The target was an OB domain from a replication protein A family protein of switchgrass, Panicum virgatum. Its binding site combined an exposed strand, the loops around it, and a neighboring stretch of mixed polar and hydrophobic residues.

The target sequence was: MLVFTKWTKVEEVLAVPPAFPMYVYSIASQEQLQARIDSRVQFTDVIGVITAISNTGTTQTKLRQGGNTKRTVTIQTPSNILLDVVLWSERATTFPADEVLKDGQTSPQVVLFVGTLVKSFGGMSLSGSSSCKWYINPDIPDTKKLLASATAGYKANCLV

The starting design, a 90-residue minibinder, was: LPRIFRITDPRLRLEIYALVDGDFLLAAVRYRGGEIRSAHGMLENESVVLPVDPNRHVRAEFRLLNDDTLEIVLRDNGRQIWAVRIPNVR

Co-folded model of the target and the binder:
């Protein structure tokens, strides 16, 4: 049953006001990551300092062509765990690797990945396809904590 | 390109921002002048559900209908108290 009133107003806008927070995330704990392994429906958000970014590559199989473009972004979480985030297809090619690697020459780079799936292949990894979004150096408390810790022993990001 | 919709209803002191990008939704809701509550998710074959009050009795439910219409429903303990349909959101 649809119920609305003459007082309901709908408008398309160009932007959300700064005072109205639209960064919606729920950064997964290690326990939640374990519980979500191989879930096809439960999306997982993670944050970490980028430690490596691969070139874009293709997963070549004799049964598949195109659409298998991938890029791996390796992050170190607040728990000091390394996680591989594998970006697929358009996500792989649109990830701003050159800019992140350039900025990473002088300072740690933090990424929030929203909407990944947890996989068990080769140990725990995360998969980001068309539903995955990212935010580089988001203005949130988790970023500040990570930057404070990472600055003490920072090394530049590595291309792998 | 993401599209952003602002939905208001002064009788409920309701303000919603919904960002739609394909199947992806970011949503933020203020209900009865309370704290802003936010959620995200994919709308493919399911709803994004967000409690909007401190006692978690009132829930906003966002879903994409087959004709690219975004439906937003508020339910109070399961009873629908408000809804809107926004056509052509993607």
């Amino acid at each position: 049953m649809l119920v609305f009133t003459k007082w309901t107003k709908v408008e398309e806008v160009l932007a959300v006001p700064p005072a109205f927070p639209m960064y919606v995330y729920s950064i997964a704990s290690q326990e939640q990551l374990q519980a979500r392994i191989d879930s096809r429906v439960q999306f997982t958000d993670v944050i970490g300092v980028i430690t490596a970014i691969s070139n874009t590559g293709t997963t070549q199989t004799k049964l598949r062509q195109g659409g298998n473009t991938k890029r791996t972004v390796t992050i170190q979480t607040p728990s000091n765990i390394l996680l591989d985030v594998v970006l697929w297809s358009e996500r792989a090619t649109t990830f701003p690797a050159d800019e992140v690697l350039k900025d990473g020459q002088t300072s740690p780079q933090v990424v929030l990945f929203v909407g990944t799936l947890v996989k068990s292949f080769g140990g725990m990894s995360l998969s980001g396809s068309s539903s995955c979004k990212w935010y580089i150096n988001p203005d949130i408390p988790d970023t500040k904590k990570l930057l404070a810790s990472a600055t003490a022993g920072y090394k530049a990001n590595c291309l792998v | 390109l993401p599209r952003i919709f602002r939905i208001t209803d002064p009788r409920l002191r309701l303000e919603i921002y919904a960002l739609v990008d394909g199947d992806f939704l970011l949503a933020a809701v203020r209900y009865r002048g309370g704290e802003i509550r936010s959620a995200h998710g994919m709308l493919e074959n399911e709803s994004v559900v967000l409690p909007v009050d401190p006692n978690r009795h009132v829930r906003a439910e966002f879903r994409l209908l087959n004709d690219d219409t975004l439906e937003i429903v508020l339910r109070d303990n399961g009873r629908q108290i408000w809804a809107v349909r926004i056509p052509n959101v993607r």

All structures and binding outcomes here were computed, and none was measured in an experiment.

At the start, the binder's first strand paired with target K9, E11 and V13, while its sheet covered target F20 and reached toward F43 and D45. Each mutant was compared with the parent sequence, meaning the best design up to that point. Mutations always refer to the binder.

The mutant F5→Y, V48→D, V84→A was a better predicted binder and became the parent sequence. Y5 lay against target E12 as the phenylalanine had, D48 made a new contact with target V41, and A84 left target T8 and only grazed F4. Binder H40 and M42 gained backbone hydrogen bonds to target F43 and V41, while contacts with target K133 were lost. The added strand pairing may explain the gain, though no single mutation could be credited.

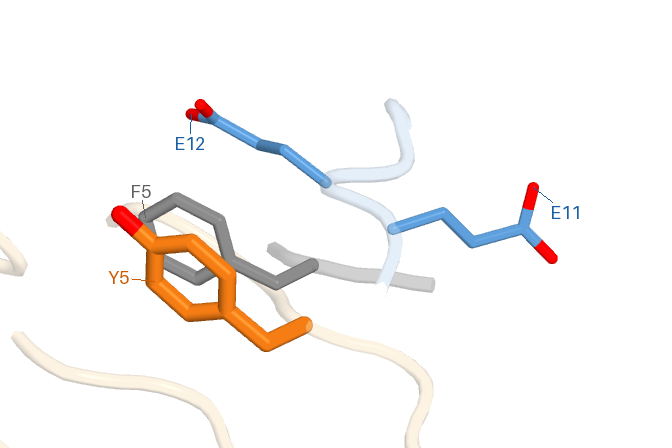
F5→Y beside target E11 and E12, with the old side chain gray, the new one orange and target residues blue. The close-ups each come from a single predicted structure, whose polar contacts are dashed; the discussion ignores those that don't recur across predictions.

T8→L with H40→Y was expected to hurt. L8 kept the backbone bond to target K9. Y40 still hydrogen-bonded to target D45 and reached V24, V114 and G115, but gave up the histidine's backbone bond to F43. That pairing may have been worth more than the new contacts.

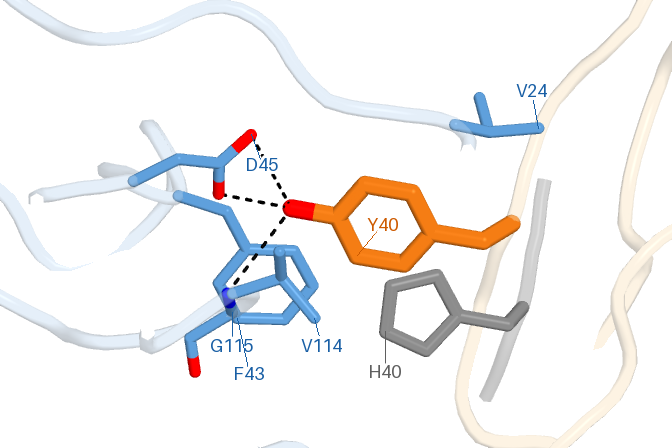
H40→Y among target V24, F43, D45, V114 and G115.

R11→L with A28→I was strongly disfavored by the calculation, which found no reliable binding pose. R11 had rested on target W7, and A28 on target F20. A branched isoleucine may have crowded F20, or leucine may have been a poor partner for the tryptophan.

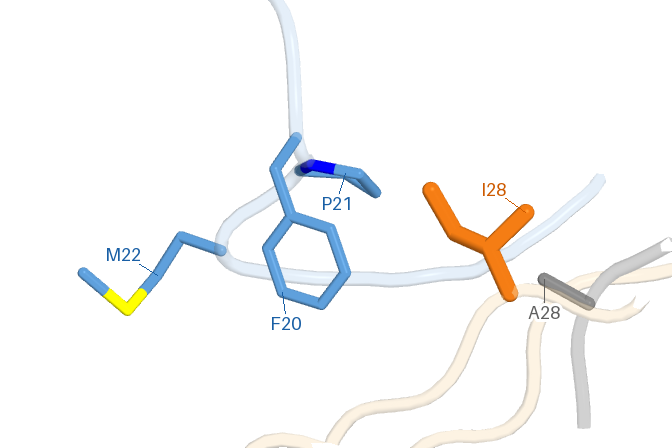
A28→I near target F20, P21 and M22.

Y17→L with L26→R was expected to help, and both were carried forward. L17 kept the tyrosine's contacts with target V16, P17 and F20 but let go of V13. Where L26 had only brushed target M22 and Y23, R26 lay against V24. A compact leucine plausibly suited the hydrophobic loop, although the arginine could equally have supplied the gain.

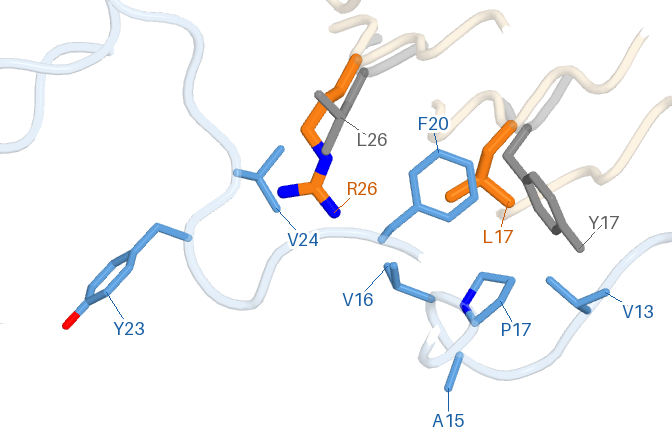
Y17→L and L26→R with target V13, A15, V16, P17, F20, Y23 and V24.

Combining I7→W, G41→F and P87→L was predicted to destabilize the complex severely, leaving its geometry uncertain. I7 had sat against target V10, G41 close to target V41 and F43, and P87 on target M1. All three replacements added bulk, perhaps more than the paired strands could accommodate.

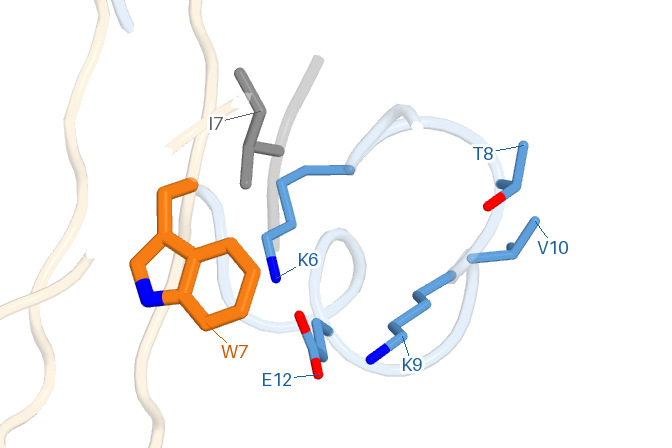
I7→W near target K6, T8, K9, V10 and E12.

S38→D with I86→F gave a far poorer predicted binder, with no dependable placement on the target. S38 had made only glancing contact with target Y25 and S26, while I86 had rested on target V10. A partly buried charge or an oversized ring could each have been responsible.

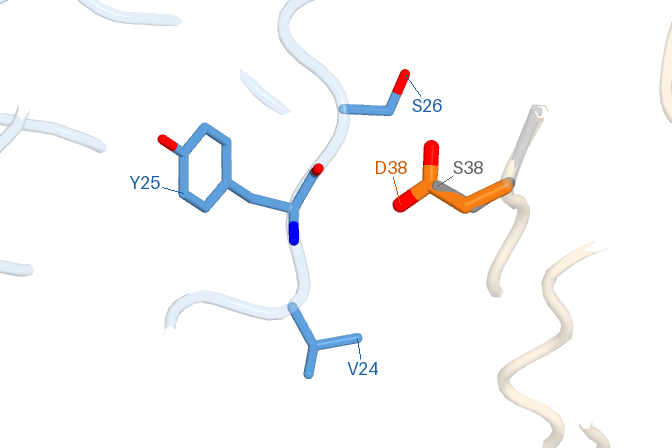
S38→D beside target V24, Y25 and S26, with the mutant laid onto the earlier design's pose.

The calculation also strongly disfavored T8→D with P10→N and could not settle on a pose. Binder T8 had paired with the backbone of target K9, and P10 had lain on target W7. Aspartate is a poor strand former and asparagine lacks proline's rigid ring, so this end of the pairing may have loosened.

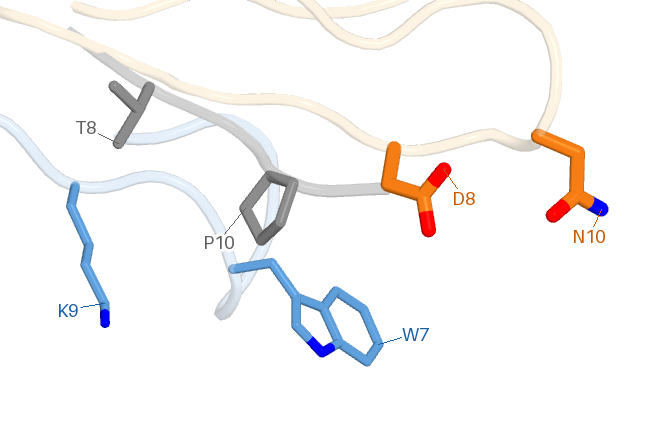
T8→D and P10→N near target W7 and K9, with the mutant laid onto the earlier design's pose.

R11→A with H40→L was expected to hurt badly, and no convincing complex emerged. Alanine removed most of the side chain that had covered target W7. Leucine could not replace the histidine's hydrogen bond to target D45, which probably left that carboxylate facing a nonpolar neighbor.

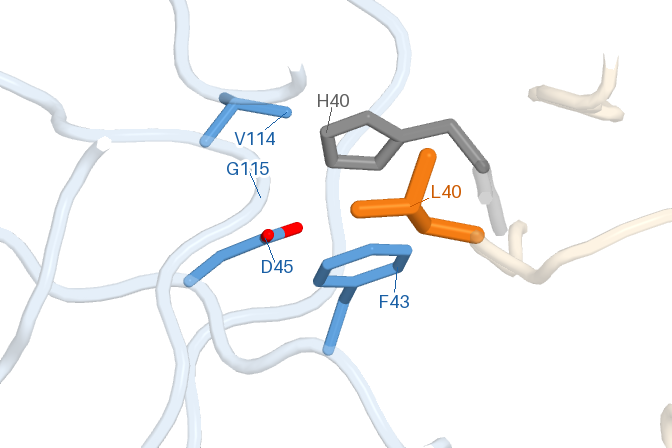
H40→L among target F43, D45, V114 and G115.

Y5→W, L17→R and P51→L together made a much poorer predicted binder, without a trustworthy pose. The original residues had touched target E12, the V16, P17 and F20 patch, and Q42, respectively. A charge in that hydrophobic patch was one likely cost, although the other mutations were not tested separately.

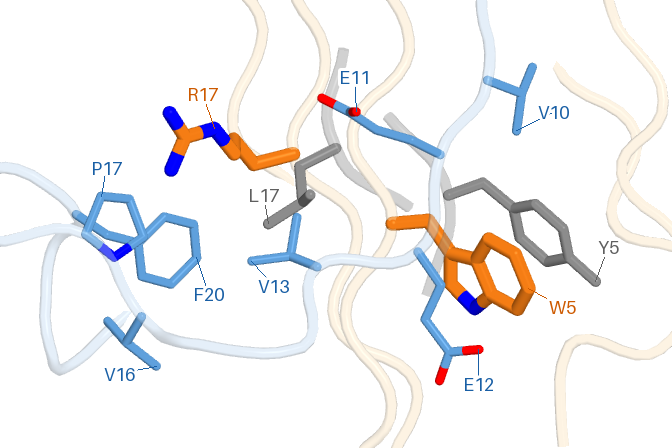
L17→R and Y5→W with target V10, E11, E12, V13, V16, P17 and F20.

R11→D with L17→E was predicted to destabilize the complex greatly, and the binder's position again became uncertain. Carboxylates replaced the side chains that had covered target W7 and F20. Both charges had now fared badly at position 17, consistent with a need for a nonpolar residue, though neither was tried alone.

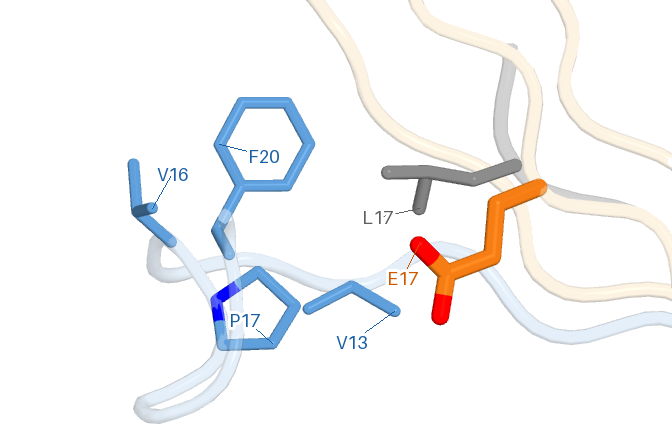
L17→E facing target V13, V16, P17 and F20.

The single mutation L50→Q was expected to hurt substantially. The leucine had leaned on target V41 and Q42, whereas glutamine held no consistent contact. The binder shifted, and its H40 and M42 lost their backbone bonds to target F43 and V41. This suggested that the leucine's hydrophobic packing held the adjacent strand pairing in place.

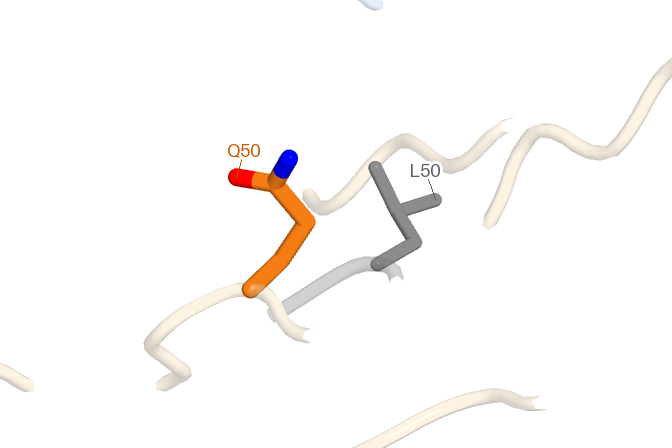
L50→Q, with the old binder laid onto the new pose and no target residue near enough to be drawn.

M42→F alone was strongly disfavored by the calculation. Like methionine, phenylalanine bonded to the backbone of target V41 and lay against F43, so the contacts did not explain the loss. A rigid ring may simply have fitted less well than a flexible chain.

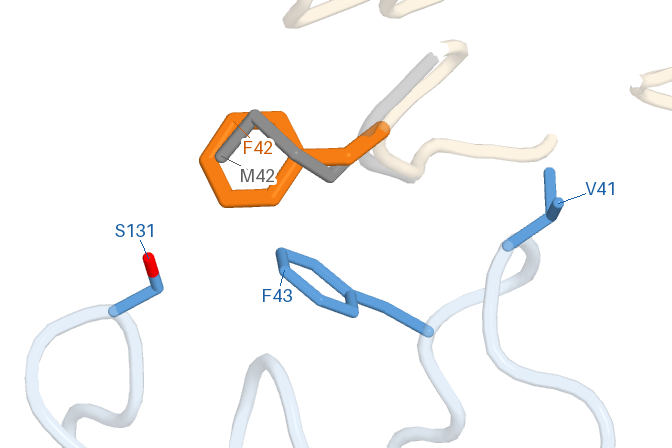
M42→F beside target V41, F43 and S131.

A39→K, W82→Q and I86→K yielded a far poorer predicted binder that could not be placed reliably. A39 had just reached target Q42, W82 had covered and hydrogen-bonded to target T8, and I86 had contacted target V10. Replacing the two large hydrophobic residues with polar ones probably removed support for the first strand pairing.

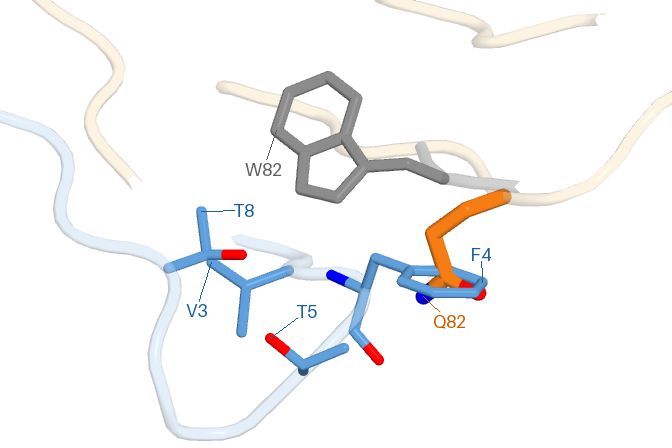
W82→Q near target V3, F4, T5 and T8, with the mutant laid onto the earlier design's pose.

I36→V was predicted to stabilize the complex and entered the parent sequence. Valine stayed against target F20 with one carbon fewer, and binder L17 lost its contact with target V16. The contacts offered no clear reason for the gain, though a smaller side chain may have let the target loop settle more comfortably.

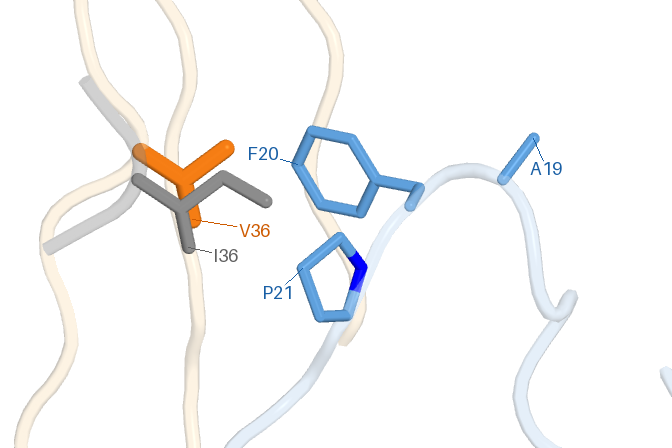
I36→V beside target A19, F20 and P21.

Y5→L, R11→W and L17→F were expected to hurt considerably. L5 still touched target E12, and W11 kept target W7 but lost T5. F17 reached target V13 and V16 while leaving M22, much like the original tyrosine. The cause was unclear, but adding aromatic contact did not guarantee a better prediction.

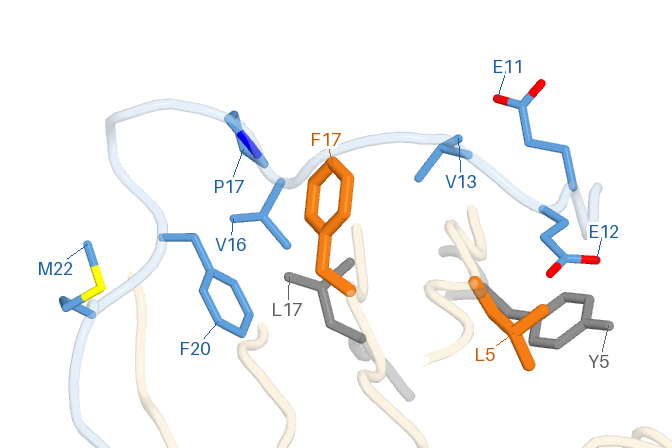
L17→F and Y5→L with target E11, E12, V13, V16, P17, F20 and M22.

S38→Y by itself produced a much poorer predicted binder, with no well-defined pose. The serine had only skimmed target Y23 and S26, leaving few contacts to lose. The larger ring apparently was not accommodated in this parent sequence.

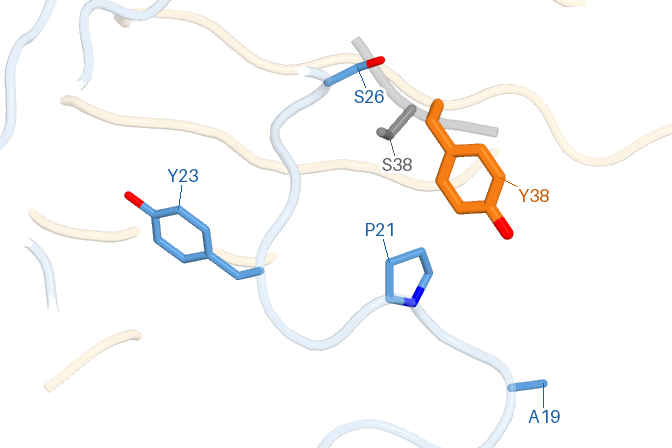
S38→Y near target A19, P21, Y23 and S26.

The combination T8→Q, S38→Y, M42→Q was favored by the calculation and became the parent sequence. Y38 now spread across target M22, Y23, Y25 and S26 and hydrogen-bonded to the backbone of Y23. Q8 and Q42 retained their backbone bonds to target K9 and V41, and Q42 still lay against F43. The same tyrosine had been costly alone, so one or both glutamines presumably allowed it to fit, although their unchanged contacts did not reveal how.

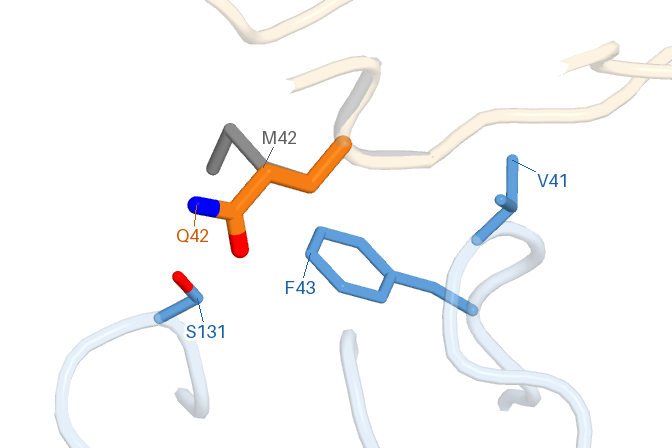
M42→Q beside target V41, F43 and S131.

Q8→T with Y38→V was expected to hurt. Binder T8 kept the pairing with target K9. V38 touched target Y23 and S26 but lost M22, Y25 and the hydrogen bond, and binder R26 also lost its bond to the Y23 backbone. This fitted a useful role for tyrosine in this background, though the reversion at position 8 may have contributed.

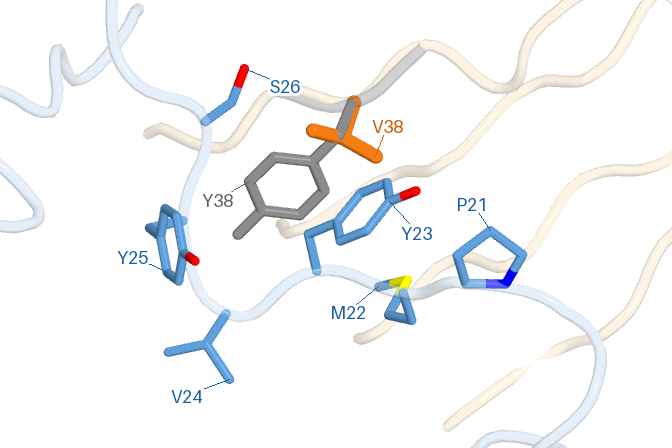
Y38→V among target P21, M22, Y23, V24, Y25 and S26.

The best design therefore carried F5→Y, T8→Q, Y17→L, L26→R, I36→V, S38→Y, M42→Q, V48→D and V84→A. It was a far better predicted binder than the starting design, with a confidently modelled interface.

Its sequence was: LPRIYRIQDPRLRLEILALVDGDFLRAAVRYRGGEVRYAHGQLENESDVLPVDPNRHVRAEFRLLNDDTLEIVLRDNGRQIWAARIPNVR

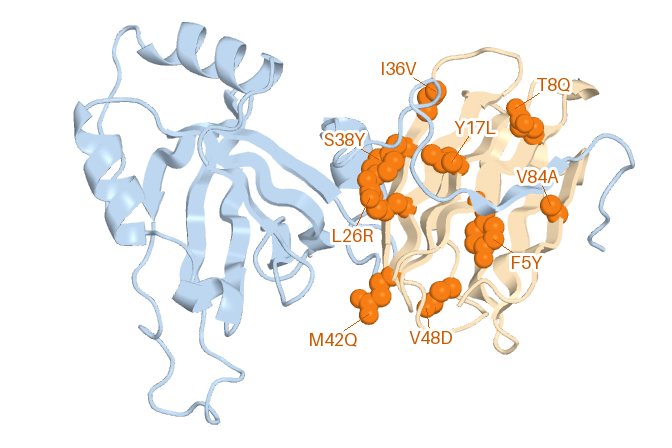
The final complex, with the target pale blue, the binder pale orange and side chains that differ from the start shown as orange spheres.

For this target, the predictions favored two stretches of backbone pairing: binder positions 4, 6 and 8 with target V13, E11 and K9, and positions 40 and 42 with target F43 and V41. The second went with histidine at 40 bonding to target D45, flexible methionine or glutamine at 42, and a supporting leucine at 50. Around target F20, they favored modest nonpolar side chains, namely L17, A28 and V36. Tyrosine at 38 suited the target's M22 to S26 stretch, but was favored only alongside Q8 and Q42.

The best design also kept P10 and R11 on target W7, I7 and I86 on target V10, and W82 bonded to target T8, with salt bridges from R3 to target E12 and from D48 to target R40. The clearest changes to avoid were glutamine at 50 and phenylalanine at 42. Charge at 17, extra bulk beside the paired strands, and replacement of R11 or H40 were also disfavored, though only ever in combination with other mutations.